# Side-chain changes in a minibinder against ZapA

The surface covered by the binder on the cell division protein ZapA consisted mainly of a C-terminal helix, whose hydrophobic face was bordered by charged residues, together with the preceding loop and parts of earlier helices. The binder was a 79-residue protein with two helices. All structures and binding effects described here came from computation, and none was measured in an experiment.

Target sequence: MPQVEITIGGREFTVACQSGEEPYLEAAARLLDEEAANLAHQSGRMPESKMLLMAGLMLADRTAGLEDRLRQTENYARQVEKRLSQTEAALNKSRSDPERVEVEVPVIPHGLVEMLAEMTARAEALAERVEKAGV

Starting binder: MPALRELARIRIEIIVLRGEVEAIRGEFQSKLRAGGPGDDDLARGRLVVSEADAVLRKITAIERLIARVDREVRAREAA

This is the structural model for those sequences.
Amino acid sequence: MPQVEITIGGREFTVACQSGEEPYLEAAARLLDEEAANLAHQSGRMPESKMLLMAGLMLADRTAGLEDRLRQTENYARQVEKRLSQTEAALNKSRSDPERVEVEVPVIPHGLVEMLAEMTARAEALAERVEKAGV
Amino acid sequence: MPALRELARIRIEIIVLRGEVEAIRGEFQSKLRAGGPGDDDLARGRLVVSEADAVLRKITAIERLIARVDREVRAREAA
């Protein structure tokens, strides 16, 4: 089995892997080393076993959080796409039928005030979570 | 490191929220530049941009709070 040298937190390791998997192992090592570097900036140097454990935990948490972020981003994209479609429909009506402009002009999105209020509430909830994390 | 992990999660959530507010702001800024709707709708568009800017200022304040709490937690754990 081929052996690969990897560096995590300034320390070198030799790891055996299946032939052809070297690039994936090296990529995984770079991700773990990134977490180790973040820990060093945040907490200073630490014993090797603690550094590896905490870097591994932070990477695992980041991985779990990526699915949540993806879901949130997909929801956001759907919201933007819906607003764009509504805006384009309103613009086409305004352009193609001036008389409809007089009856009702749907150029102001219906739920926009509610969306901004929701965003304000989300920001306030995040502030509370930050304060709680500091206690 | 539960506190630092929670702060990292909050950072991600604030990034998503900022993007959503910026998309709304940009859409209405584009409408104002294009000059599409009537005078009343332009005034409402300016109010939307102003309200989005207020949310963005609150988001920026939270980012600063995160940095402060992050430093406090790290100082406590270094002691």

Each design was made from the running best, initially the starting binder, and compared with it. All changes were in the binder, and their partners are identified as target or ZapA residues.

## 1. Glu27→Phe and Ile66→His

Glu27, in the first helix, had no stable partner, while Ile66, in the second, rested against target Val130. Together, the changes were predicted to be helpful, and the design became the running best. His66 kept the Val130 contact, Phe27 found no lasting partner, and the binder shifted, drawing its Ile10 and Ile14 off target Leu126. These contacts did not explain the gain.

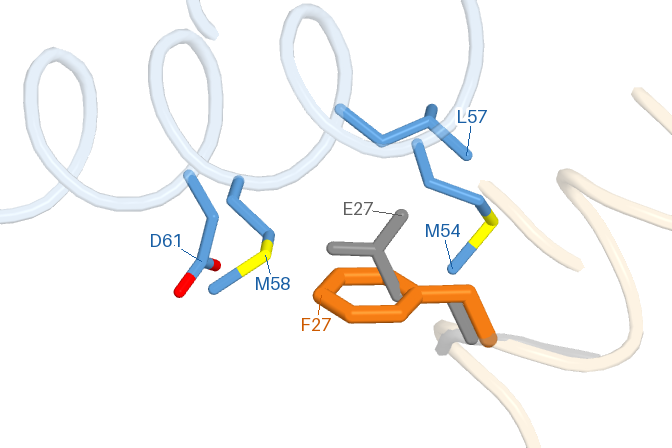
Glu27→Phe near ZapA Met54, Leu57, Met58 and Asp61, with the old side chain gray, the new one orange and target residues blue. These views use one predicted model apiece and draw its polar contacts as dashes; only those that persist from model to model count as bonds in the text.

## 2. Ile62→Trp

Ile62, in the second helix, lay against target Ala123 and Ala127. Tryptophan was predicted to destabilize the complex severely. No reliable pose emerged, probably because the helices met too closely over these small alanines to admit an indole ring.

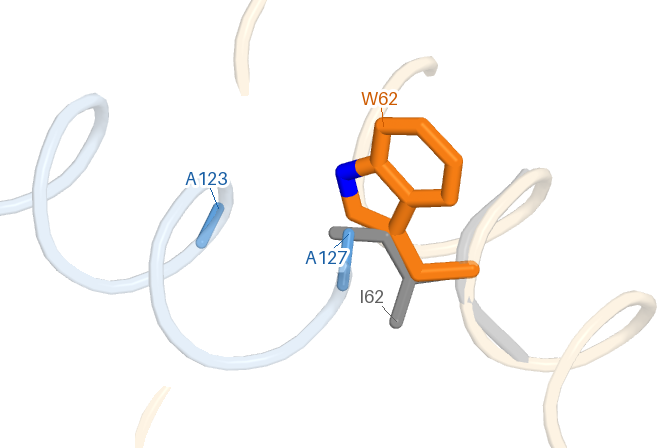
Ile62→Trp, overlaid on the earlier pose beside target Ala123 and Ala127.

## 3. Arg44→Gln

Arg44, early in the second helix, only grazed target Val107. Predicted binding was essentially unchanged with glutamine. Gln44 hydrogen-bonded to the backbone of ZapA Val107 and Ile108 and leaned on Ile108, but the new bonds may merely have replaced bonds to water.

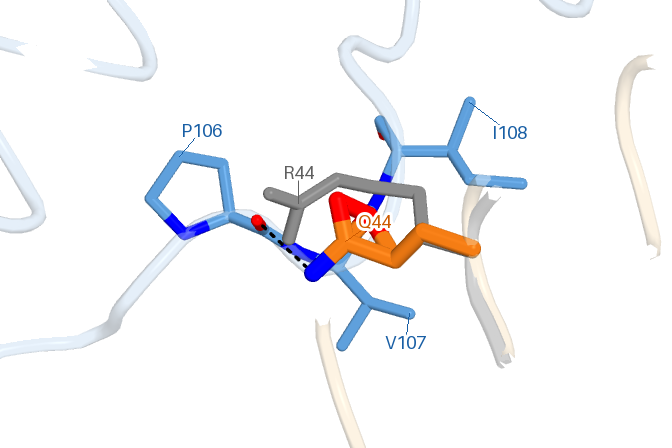
Arg44→Gln beside target Pro106, Val107 and Ile108.

## 4. Phe28→Ala

Phe28, in the first helix, was in contact with target Leu112. Its truncation was computed to be favorable and was carried forward. Ala28 scarcely reached target Ile108, but the binder moved so that its Phe27 met ZapA Pro109 and Leu112, and its Lys31 met Ile108. Removing one ring apparently let the neighboring ring settle on this hydrophobic patch.

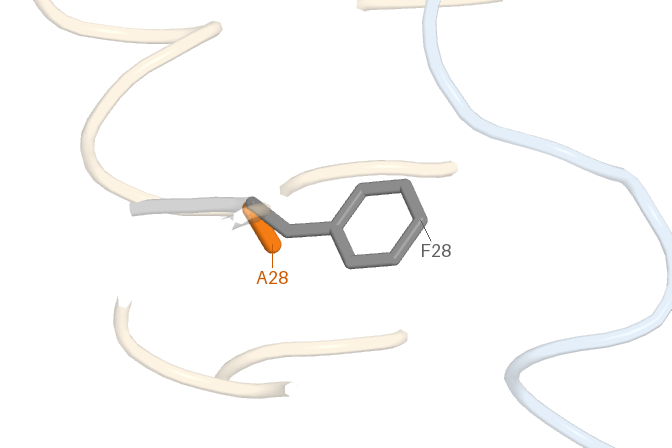
Phe28→Ala, with no target residue close enough to be drawn.

## 5. Met1→Gln

Met1, at the binder's N-terminus, had no persistent contact in the running best. Glutamine was predicted to be harmless but brought no benefit. It too remained unengaged, consistent with a position contributing little to the interface.

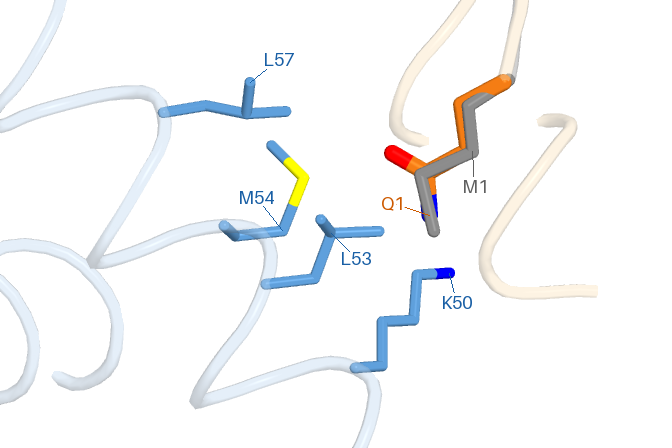
Met1→Gln near target Lys50, Leu53, Met54 and Leu57.

## 6. Arg9→Asn

Arg9, in the first helix, brushed target Arg129. The change was expected to leave affinity about the same. Asn9 had no steady partner, although binder Asp41 gained a hydrogen bond to the backbone of target Ile108. Any repulsion between the arginines had presumably been weak.

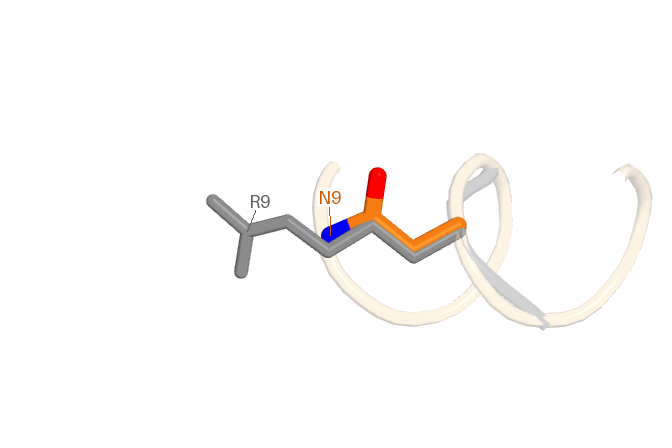
Arg9→Asn, with no target residue within drawing distance.

## 7. Glu20→Tyr and Ile24→Arg

In the first helix, Glu20 formed a salt bridge with target Arg122, and Ile24 nestled among target Leu112, Met115, Leu116 and Met119. Predicted binding was far weaker after the double change, and the binder could not be placed with confidence. Forcing a charge into a hydrophobic cluster was a likely cause, although the effect of Tyr20 could not be separated.

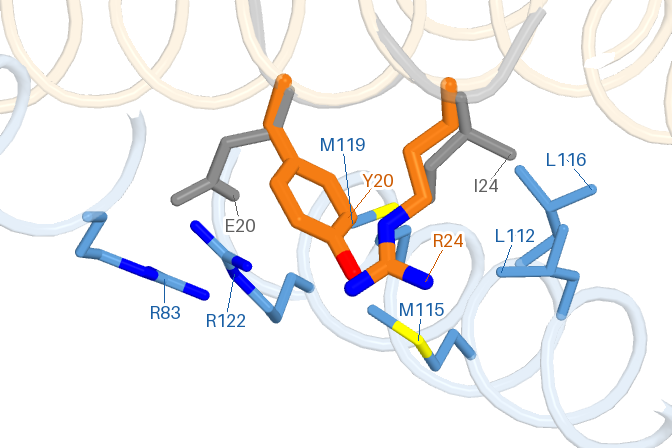
Glu20→Tyr and Ile24→Arg, overlaid on the earlier pose near target Leu112, Met115, Leu116, Met119 and Arg122.

## 8. Met1→Ser and Pro37→Leu

Neither Met1 nor Pro37, in the loop between the binder's helices, engaged ZapA consistently. The pair was predicted to stabilize the complex, giving a new running best. Ser1 stayed free, Leu37 reached target Val107, and binder Asp41 hydrogen-bonded to the backbone of target Ile108. A better hold on the target loop plausibly accounted for the gain, though neither change was tested alone.

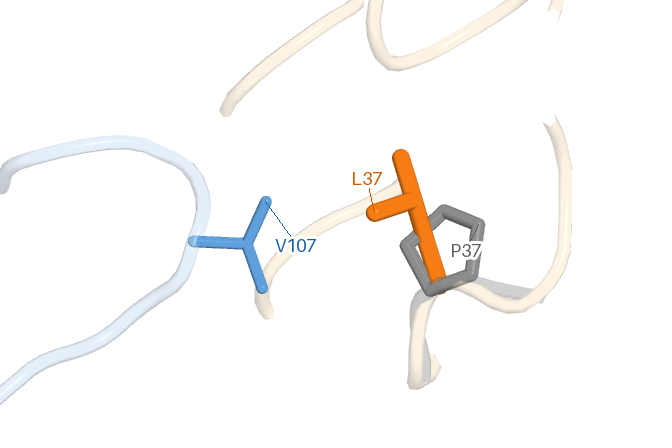
Pro37→Leu beside target Val107.

## 9. Gly45→Leu and Leu65→Ile

Toward opposite ends of the second helix, Gly45 lightly touched target Ile108, and Leu65 covered target Ala127 and Val130. These changes were expected to reduce affinity. Leu45 pressed against Ile108, Ile65 only skimmed Val130, and the pose shifted, separating binder Lys31 from the target loop and binder Leu7 from Val130. Either added bulk at 45 or branching near the backbone at 65 could have disturbed the fit.

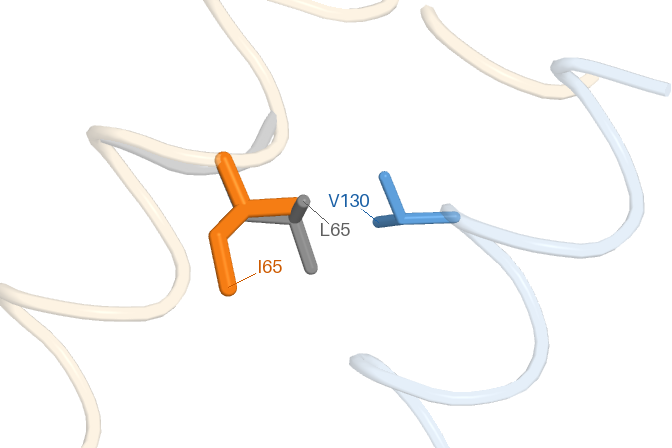
Leu65→Ile beside target Val130.

## 10. Ile12→Met and Ala52→Met

Ile12, in the first helix, lay along target Arg69, and Ala52, in the second, faced target Leu116. The methionines were computed to be unfavorable. Both kept those partners, and binder Glu51 also reached Leu116, but binder Leu7, Ile24 and Lys58 lost target Val130, Leu116 and Thr120, respectively. Met52 may have crowded the interface, although its effect was not isolated.

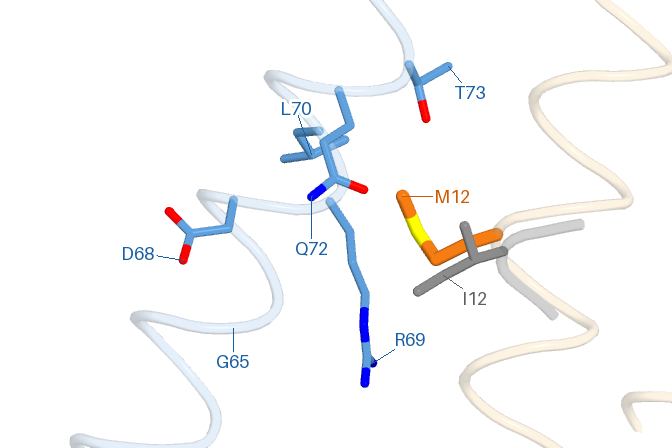
Ile12→Met among target Asp68, Arg69, Gln72 and Thr73.

## 11. Ile12→Phe and Val21→Ile

Ile12 contacted target Arg69, while Val21, farther along the first helix, contacted target Met119. The combination was predicted to be neutral. Phe12 had no stable partner, Ile21 retained Met119, and binder Val55 moved from Met119 to target Thr120 as binder Lys58 left target Ala123. The interface seemed to absorb the extra methyl group by repacking.

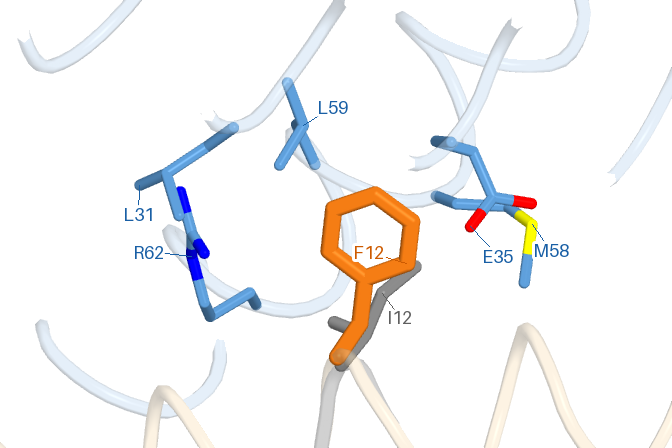
Ile12→Phe near target Leu31, Glu35, Met58, Leu59 and Arg62.

## 12. Glu20→Arg

Glu20 touched ZapA Tyr76 and Met119 besides pairing with Arg122. Reversing its charge made little difference to predicted binding. Arg20 kept only the Met119 contact, suggesting that the salt bridge was dispensable and that its loss alone did not explain design 7.

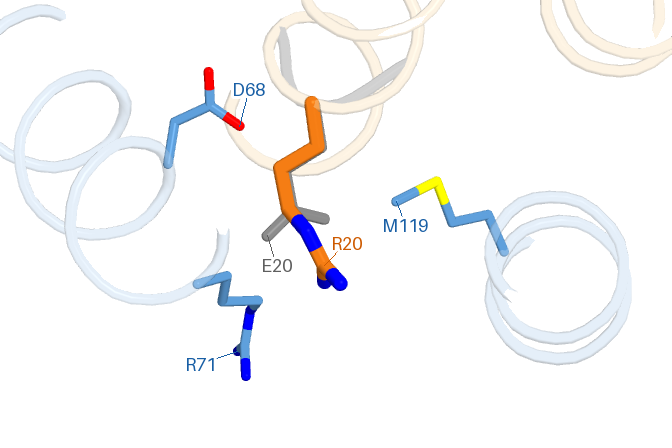
Glu20→Arg near target Asp68, Arg71 and Met119.

## 13. Ile12→Asp

Ile12, resting on target Arg69, was here changed alone. Aspartate was computed to be neither favorable nor unfavorable. It formed no lasting contact, even with the oppositely charged arginine, so the original packing probably contributed little.

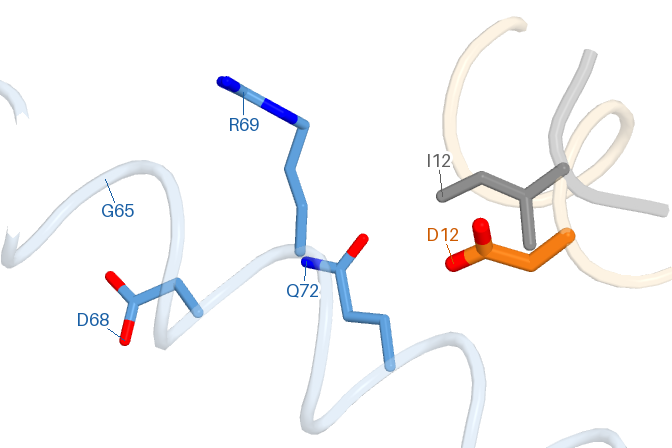
Ile12→Asp near target Gly65, Asp68, Arg69 and Gln72.

## 14. Lys31→Ala and Asp41→Asn

Lys31, late in the first helix, lay across target Val107 and Ile108. Asp41, early in the second, hydrogen-bonded to their backbone and touched target Pro106 and Val107. Replacing both was predicted to be harmless, without improvement. Ala31 barely reached the loop, whereas Asn41 kept the aspartate's contacts and added hydrogen bonds to target Glu104 and the Val105 backbone. Loss and gain may have cancelled.

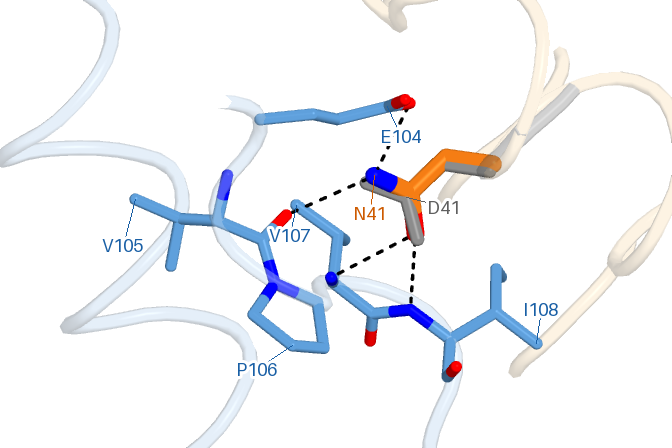
Asp41→Asn along target residues Glu104 to Ile108.

## 15. Ile12→Thr and Phe27→Tyr

Ile12 adjoined target Arg69, and Phe27 sat among target Leu84, Pro109 and Leu112. Expected affinity stayed close to that of the running best. Thr12 touched ZapA Leu66 and Arg69, while Tyr27 exchanged the Pro109 contact for a hydrogen bond to the backbone of target Val107. The retained aromatic ring probably preserved most of the useful packing.

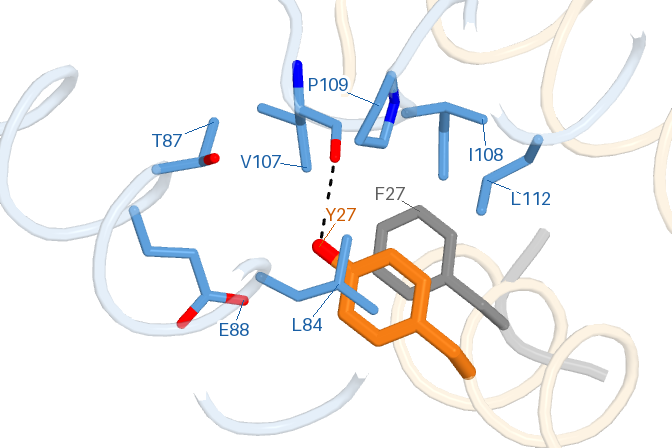
Phe27→Tyr among target Leu84, Val107, Pro109 and Leu112.

## 16. Lys58→Arg

Lys58, midway along the second helix, stretched over target Thr120, Ala123 and Glu124, forming a salt bridge with the last. Arginine was predicted neither to stabilize nor to destabilize the complex. The bridge survived, but the packing was lost, as was the contact of binder Val55 with target Met119. Either positive side chain appeared adequate.

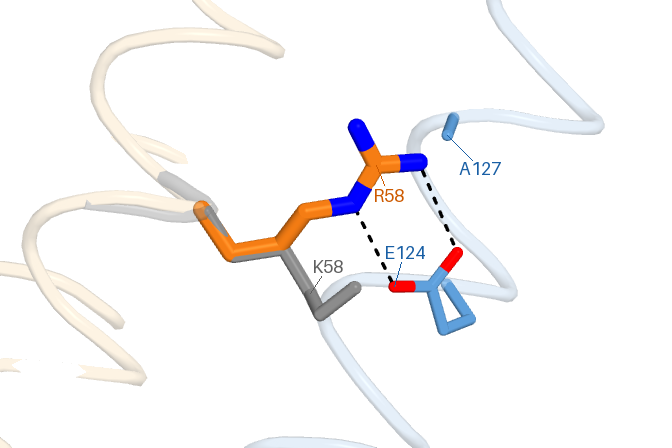
Lys58→Arg beside target Glu124 and Ala127.

## 17. Arg11→Tyr

Arg11, in the first helix, had no regular partner on ZapA. With tyrosine, predicted binding hardly moved. The ring also lacked a partner, as would be expected outside the binding face.

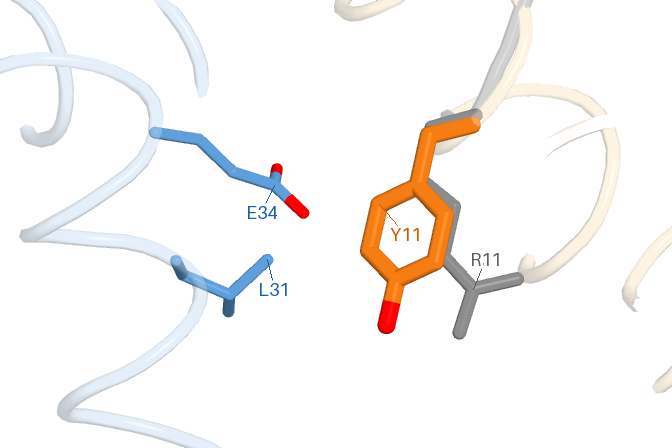
Arg11→Tyr near target Leu31 and Glu34.

## 18. Ile10→Trp and Ile12→Thr

In the first helix, Ile10 abutted target Arg129 and Val130, and Ile12 met target Arg69. This pair was predicted to be harmful. Trp10 spread onto ZapA Leu126 and Ala133 as well, and Thr12 hydrogen-bonded to target Gln72. However, binder Glu6 lost its salt bridge to Arg129, and binder Leu7 lost Val130 and Ala133. Since Thr12 had been tolerated in design 15, displacement of neighbors by tryptophan was the likelier, though unproven, cause.

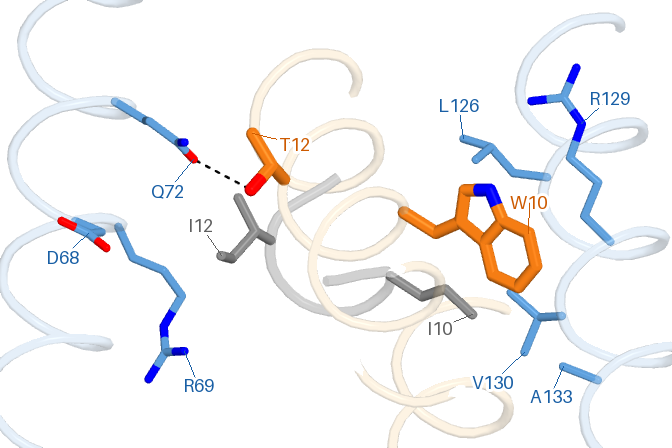
Ile10→Trp and Ile12→Thr with target Arg69, Gln72, Leu126, Arg129, Val130 and Ala133.

## 19. Asp41→Ser

Asp41 lay against target Pro106 and Val107 and bonded to the backbone of Val107 and Ile108. Serine was expected to have little effect on affinity. It made only glancing contact with Ile108, implying that the aspartate's hydrogen bonds had offered little net benefit.

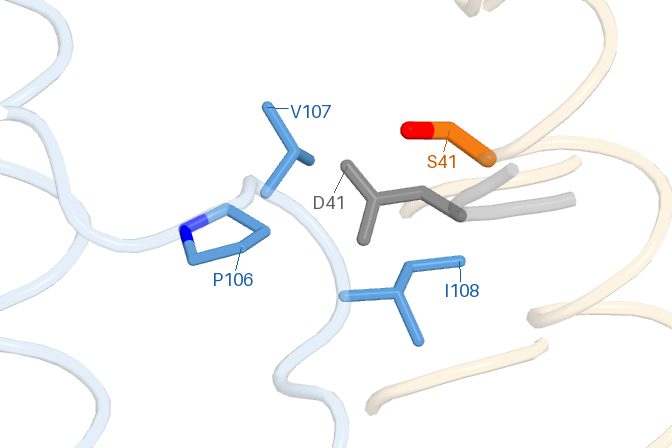
Asp41→Ser beside target Pro106, Val107 and Ile108.

## The best design and the preferences of ZapA

Design 8 was the best overall, carrying Met1→Ser, Glu27→Phe, Phe28→Ala, Pro37→Leu and Ile66→His. Its predicted binding was far stronger than that of the starting binder, and its interface was modelled with confidence.

Final binder: SPALRELARIRIEIIVLRGEVEAIRGFAQSKLRAGGLGDDDLARGRLVVSEADAVLRKITAIERLHARVDREVRAREAA

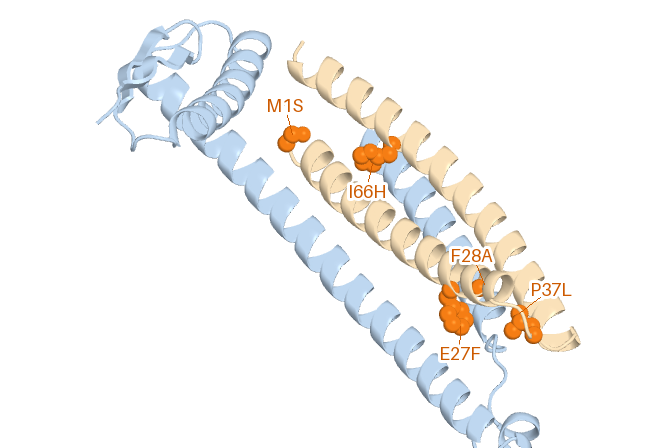
The final complex, with ZapA pale blue, the binder pale orange and side chains that differ from the start as orange spheres.

The predictions favored a closely fitted hydrophobic face along ZapA's C-terminal helix. Binder Leu17, Val21, Ile24, Val48, Ala52 and Val55 covered the target from Leu112 to Ala123, and binder Leu7, Ile10, Ile62 and Leu65 continued toward target Ala133. Near the target loop, the preferred binder combined an aromatic ring at 27, a small residue at 28 and leucine at 37. Either lysine or arginine at 58 paired with target Glu124, while binder positions 1, 9, 11, 12, 41 and 44 tolerated substitution, and extra hydrogen bonds brought no evident advantage.

The predictions argued most clearly against tryptophan at 62, opposite the target's alanines. With less certainty, because the changes came in pairs, they also disfavored a charge at 24, added bulk at 10, 45 or 52, and isoleucine at 65. Overall, they favored nonpolar side chains just large enough to meet the target without pushing their neighbors away from it.